# Reading the interface of a minibinder against a TetR/AcrR regulator

The surface covered by this binder was a patch of helices and adjoining loops on a TetR/AcrR family transcriptional regulator from Actinomycetes. It mixed small residues and exposed nonpolar groups with charged side chains. The binder was a two-helix protein of 65 residues.

Target sequence: MVRYAKEHKQVTRQRIIEKAGHRFKQDGIDGSGISTLMSDAGLTNGAFYAHFASKDDLVAHVVAEELRTQVASYGTLRPGRPGLEDFVREYLSPEHRDHPGLGCPSAALLDEIGRCGDETKHAYTDGARDIVEEIAARLTPENPRSARGRAIGLFTMVVGTLQLSRALSDRKFSDEVLDQGIENALAFMR

Starting binder: GPTRAQLEKILKKALKQKKKAKKELYEASDSGDDDAPQKMKKLLAKIWSLTMKIIKVYQMLAAMQ

The predicted pose of the binder on its target:
Amino acid sequence: MVRYAKEHKQVTRQRIIEKAGHRFKQDGIDGSGISTLMSDAGLTNGAFYAHFASKDDLVAHVVAEELRTQVASYGTLRPGRPGLEDFVREYLSPEHRDHPGLGCPSAALLDEIGRCGDETKHAYTDGARDIVEEIAARLTPENPRSARGRAIGLFTMVVGTLQLSRALSDRKFSDEVLDQGIENALAFMR
Amino acid sequence: GPTRAQLEKILKKALKQKKKAKKELYEASDSGDDDAPQKMKKLLAKIWSLTMKIIKVYQMLAAMQ
């Protein structure tokens, strides 16, 4: 009985985190109130405080989970630089640009995370460090540490490119930014 | 246990299935259909399951080298 209740609570908590991640990336953190987040999960506002101390607590957990999921996804890439090329082309795709709620937490939330409290920024820092390590290991598998600076460069380049493409009202210009971003990132990896 | 050829076939199929599921997820997101939220939930679960499978297959292939 107690074991079932604990497992059910953990499943519910995970559902809240997943739904909040989608909502935050789509509408922003400040644009997403507790009542909307709980409604997305099919729950009442009272249930929120059974799982999280505050919205800030939820935000920290969401950021941690989003980055953990993104880091795990690097494991699906082909080894080495061919995998990074696949990543760049998928990351800077029109599909990713046009579906922020289903995409990268960095591109969608980076500026808002910078205005969050220490717990959220710590979670982001851990995740960002892991992403840089995954990229570096594919740039220089024999000595990933030597590629740390280039991995930072690649990550910031693709994030900034996607963010710029999302901000443009001119679809042709936005497509040009994506296309040029791919070319620039591939050249940078050489 | 499985051979390298069997693992590579599983990997190719899983990657194709994940790409298709992601395309379907984007289509459901854009559709406005009443059942889109339920379709997206199922597709996200499928994508996660395929992600874990692909990671495991890559680990197994690496162990054979």

On the binder's first helix, Leu25 lay against target Leu102, and Tyr26 against target Glu95, His99 and Leu102. Binder Asp30 hydrogen-bonded to His99, and binder Lys22 formed a salt bridge with target Glu90. From the second helix, Met40 also reached Leu102, while Thr51, Ile54, Ile55 and Tyr58 gathered around target Thr76. Below, residues numbered above 65 are the target's, and the rest are the binder's unless stated otherwise.

Nothing was measured at the bench: all structures and effects on binding were computed. Each mutant was built on, and compared with, the incumbent, the best design up to that point.

## 1. Y26S, S29H, T51L

The mutant combining Y26S, S29H and T51L ranked far worse than the start. It could not be placed reliably on the target, so its contacts were unknown. Serine lacks the ring that had covered Glu95, His99 and Leu102, a plausible cause, although the changes beside His99 and Thr76 could also have contributed.

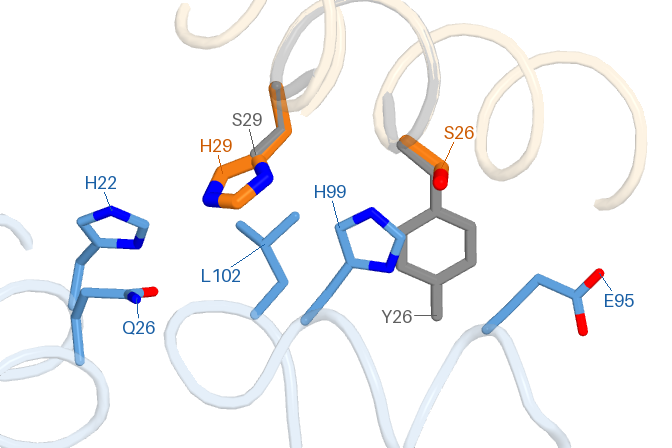
Y26S and S29H overlaid on the earlier design's pose near target Glu95, His99 and Leu102, with old side chains gray, new ones orange and target residues blue. Here and below, any dashes link polar atoms that lie close in one sampled model; the text goes by what most predictions agree on, which may be fewer bonds.

## 2. L25A, Y58F

Together, L25A and Y58F were computed to be strongly unfavorable. No dependable binding arrangement emerged. Alanine shortened the side chain that had met Leu102, while phenylalanine removed the hydroxyl from the ring beside Thr76 and Leu77. With both helices altered, neither change could be blamed alone.

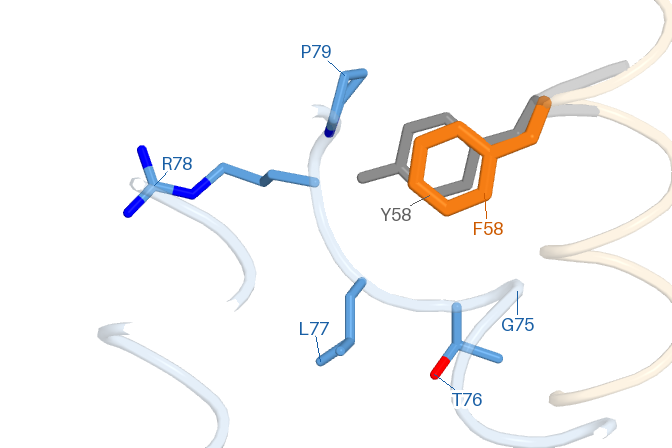
Y58F superimposed on the earlier design's pose, beside target Gly75 through Pro79.

## 3. W48K, T51Y, I55W

W48K, T51Y and I55W gave a better predicted binder, which became the incumbent. On the second helix, Tyr51 reached Ser73 as well as Thr76, extending the threonine's coverage. Trp48 had only grazed Arg68 and Thr69, and Lys48 made no lasting contact. Trp55 merely brushed Gly75, where isoleucine had rested on Gly75 and Thr76, so the net gain did not mean that every change helped.

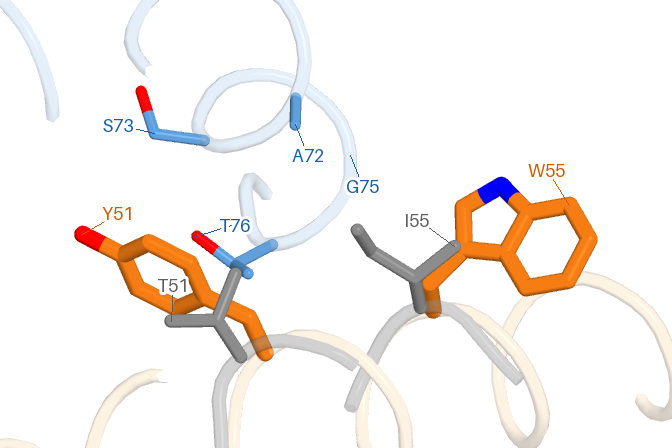
T51Y and I55W with target Ala72, Ser73, Gly75 and Thr76.

## 4. L25E, Y51F, I54T

With L25E, Y51F and I54T, the design was expected to be a much weaker binder. Its position on the target was uncertain. Glutamate put a charge where leucine had met the nonpolar Leu102, and threonine offered Thr76 less hydrocarbon than Ile54 had. Either could have hurt, as could losing the Tyr51 hydroxyl.

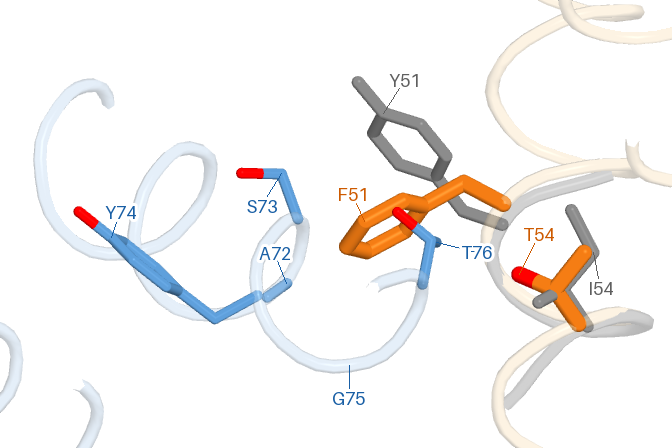
Y51F and I54T overlaid on the earlier design's pose, near target Ala72 through Thr76.

## 5. L15K, Y26M, M60Q

The mutant carrying L15K, Y26M and M60Q ranked far worse. The modelled complex was too uncertain to read. In the incumbent, Leu15 only skimmed Thr76 and Met60 had no consistent partner, which made loss of the well-engaged Tyr26 the likeliest cause. Flexible methionine may have been a poor substitute for a flat ring.

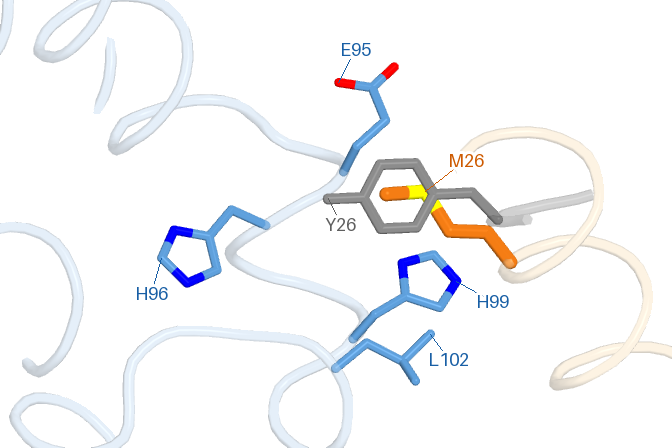
Y26M with target Glu95, His96, His99 and Leu102.

## 6. W55I

W55I alone was computed to be strongly favorable, and this mutant became the incumbent, retaining Lys48 and Tyr51. The restored isoleucine sat against Gly75 and Thr76, replacing tryptophan's glancing contact. Glycine leaves the helix backbone exposed, and a compact branched side chain probably fitted that surface better than a broad indole. The third mutant had evidently advanced despite its Trp55.

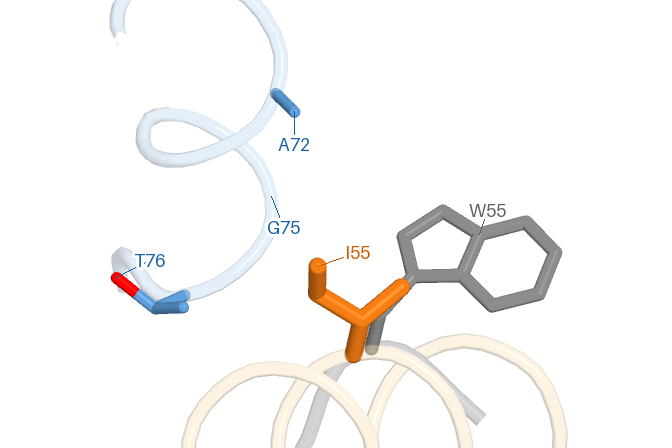
W55I beside target Ala72, Gly75 and Thr76.

## 7. Y58E

Y58E made a far poorer predicted binder. In the incumbent, Tyr58 lay along Thr76, Leu77, Arg78 and Pro79 and hydrogen-bonded to the Arg78 backbone. Glutamate made only faint contacts and formed no salt bridge with the arginine, suggesting that this loop favored a ring over an opposite charge. A new hydrogen bond from Lys18 to Thr76 did not compensate.

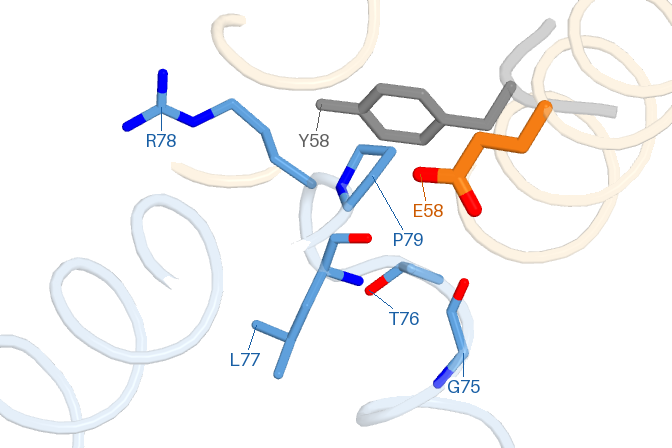
Y58E alongside target Gly75, Thr76, Leu77, Arg78 and Pro79.

## 8. I55L

The I55L mutant ranked far worse. Leucine kept the contact with Gly75 but lost Thr76, although Lys18 again hydrogen-bonded to that threonine. Leucine and isoleucine are the same size but branch at different carbons, so shape apparently mattered here beyond simple hydrophobicity.

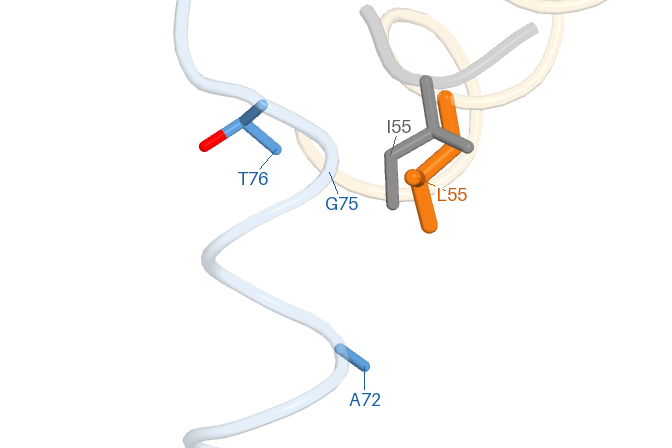
I55L with target Ala72, Gly75 and Thr76.

## 9. I55Q

I55Q was expected to give a weaker binder. Like leucine, glutamine met Gly75 but not Thr76, and the Lys18 hydrogen bond reappeared. Of the residues tried at position 55, only isoleucine engaged both target residues. The contacts did not explain why polar glutamine cost less than leucine.

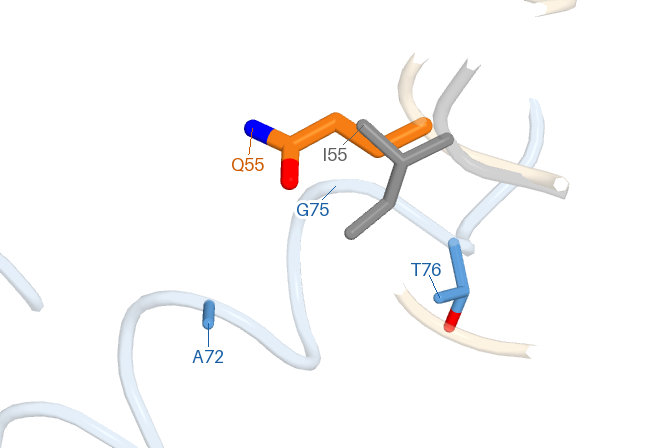
I55Q near target Ala72, Gly75 and Thr76.

## 10. Y26Q

On its own, Y26Q was computed to be highly unfavorable. The binder no longer had a trustworthy placement. This single change isolated the importance of Tyr26: glutamine can form hydrogen bonds, but it presumably could not replace the broad aromatic surface spanning Glu95, His99 and Leu102.

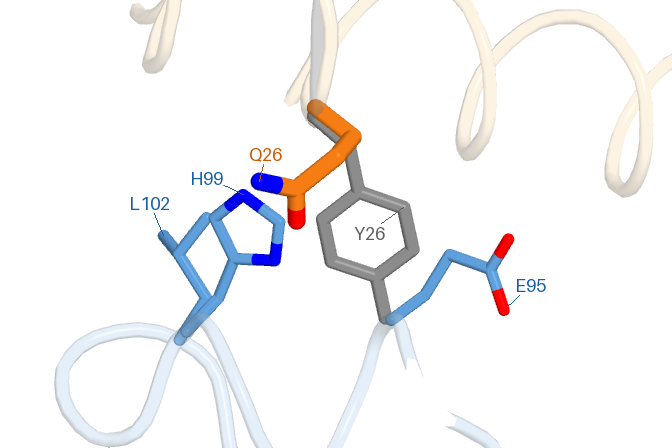
Y26Q superimposed on the earlier design's pose, with target Glu95, His99 and Leu102.

## 11. S29K, M40I, Y58F

A much poorer predicted binder resulted from S29K, M40I and Y58F. Lys29 leaned on His99 and Leu102, which serine had hardly reached, and hydrogen-bonded to target His22; Lys18 also bonded to Thr76. Against these gains, Ile40 lost methionine's contact with Leu102, and Phe58 kept the ring contacts but lost the bond to the Arg78 backbone. The losses may have outweighed the gains, though no change was isolated.

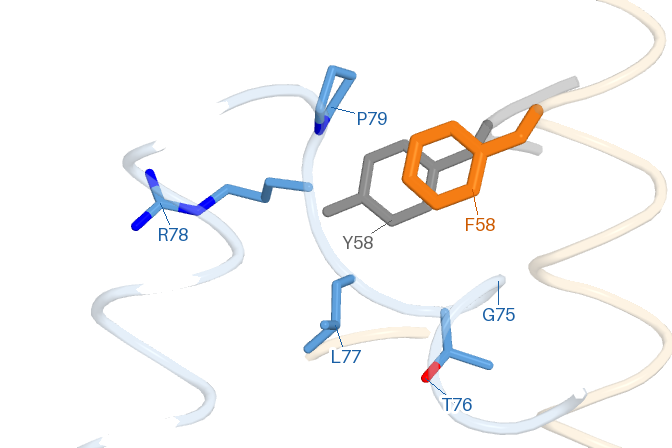
Y58F beside target Gly75 through Pro79.

## 12. Y26F, I54T

Pairing Y26F with I54T produced a mutant that ranked far worse. No reliable complex was obtained. Phenylalanine preserved the ring at position 26, so the trouble may have been the missing hydroxyl, the smaller and more polar threonine facing Thr76, or both.

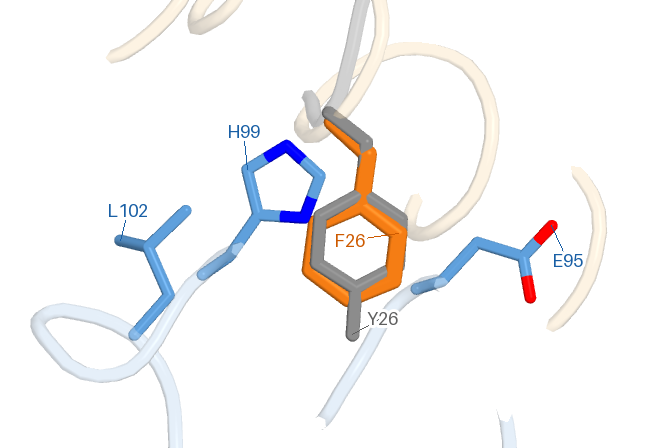
Y26F with target Glu95, His99 and Leu102.

## 13. Y26N, S29Y, D30N

The Y26N, S29Y and D30N mutant was expected to be a far weaker binder. Its binding mode was unresolved. All these positions had faced His99, and the changes removed both the Tyr26 ring and the charge on Asp30. A tyrosine placed one helical turn along did not rescue the combination.

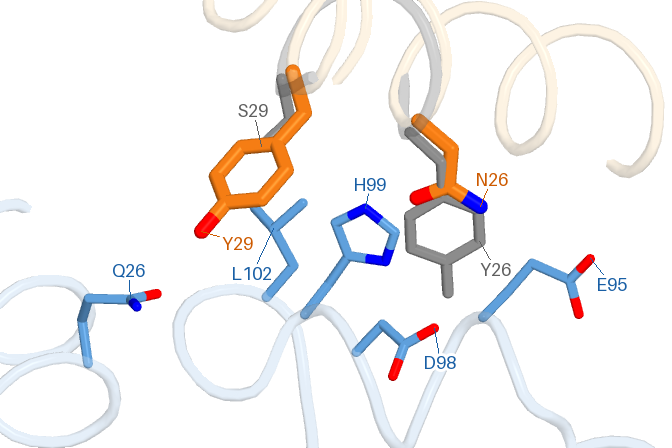
Y26N and S29Y overlaid on the earlier design's pose, near target Gln26, Glu95, Asp98, His99 and Leu102.

## 14. D30Q, Y51N

D30Q with Y51N was computed to be unfavorable. Gln30 preserved aspartate's contact and hydrogen bond with His99, and Ser29 gained a bond to the same histidine. Asn51 still met Thr76 but no longer reached Ser73. That smaller footprint or the lost charge at position 30 might have accounted for the decline.

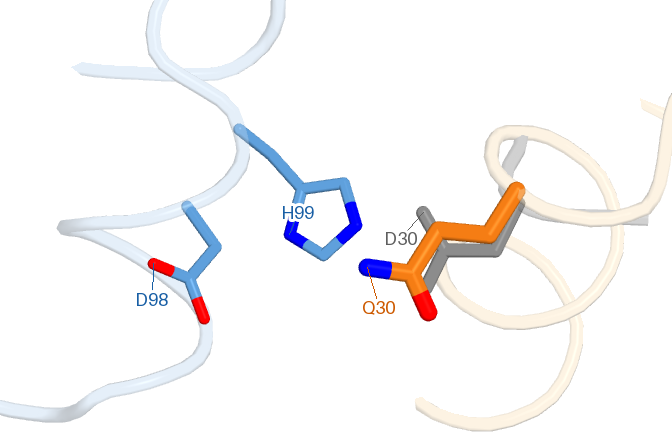
D30Q next to target Asp98 and His99.

## 15. K41D, Y51A

The mutant with K41D and Y51A ranked better and became the incumbent. Lys41 had found no stable partner, whereas Asp41 formed salt bridges with target Arg15 and Lys19. Ala51 gave up Ser73 and only grazed Thr76. Reversing the charge opposite a basic patch was the most evident explanation, but alanine also favors helices, and the changes were not tested separately.

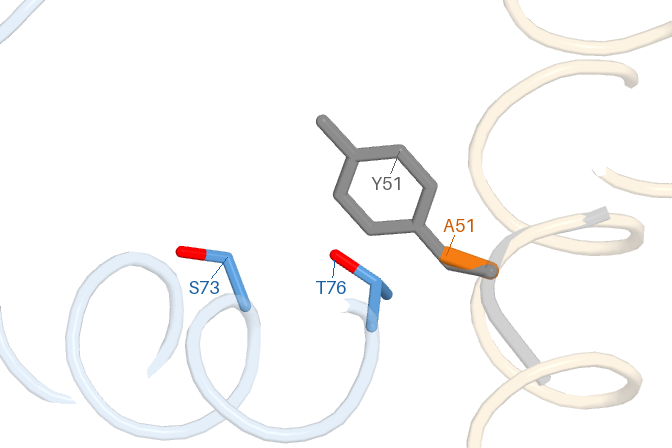
Y51A with target Ser73 and Thr76.

## 16. R4E, K18F, M52G

R4E, K18F and M52G left the ranking essentially unchanged, and the incumbent stayed. Phe18 settled against Thr76, which lysine had only brushed, while positions 4 and 52 had no persistent target contact before or after. The added contact may have been worth little, or glycine's tendency to destabilize a helix may have offset it.

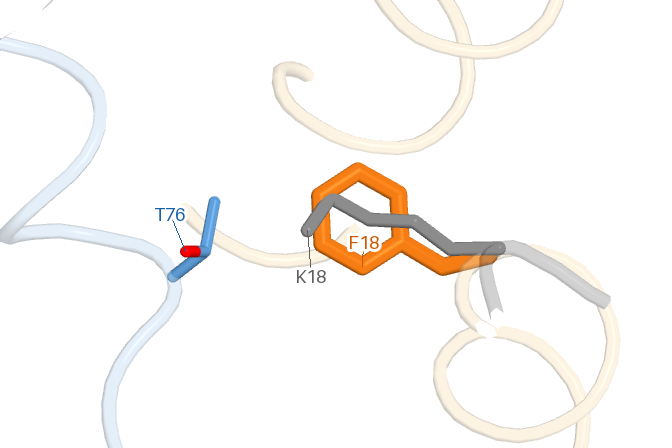
K18F beside target Thr76.

## The final design and what the target favored

The best design was mutant 15, which ranked far better than the start and had a confidently predicted interface. It differed from the start by K41D, W48K and T51A.

Final binder: GPTRAQLEKILKKALKQKKKAKKELYEASDSGDDDAPQKMDKLLAKIKSLAMKIIKVYQMLAAMQ

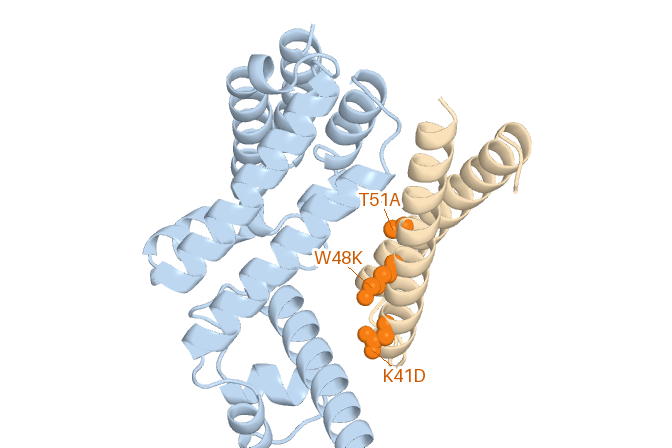
The final complex, with the target pale blue, the binder pale orange and side chains that differ from the start shown as orange spheres.

The predictions favored a binder that held two patches at once. At target Glu95, His99 and Leu102, they favored tyrosine at binder position 26, supported by nonpolar Leu25 and Met40 and a hydrogen bond from Asp30. Along target Gly75 to Pro79, they favored isoleucine at 55 and tyrosine at 58, with its ring against the loop and its hydrogen bond to the backbone, supported by nonpolar Ile54. Single changes backed the preferences at 26, 55 and 58; the supporting residues were changed only in combination.

Complementary charges completed the modelled interface: binder Asp41 faced target Arg15 and Lys19, and binder Lys22, never varied, faced target Glu90. Position 51 could be small, at least alongside Asp41, and position 48 did not need an aromatic ring. The predictions argued against replacing Tyr26 or Tyr58, adding bulk or altering the branching at 55, shrinking or charging the supporting nonpolar residues, and trading established packing for an extra hydrogen bond.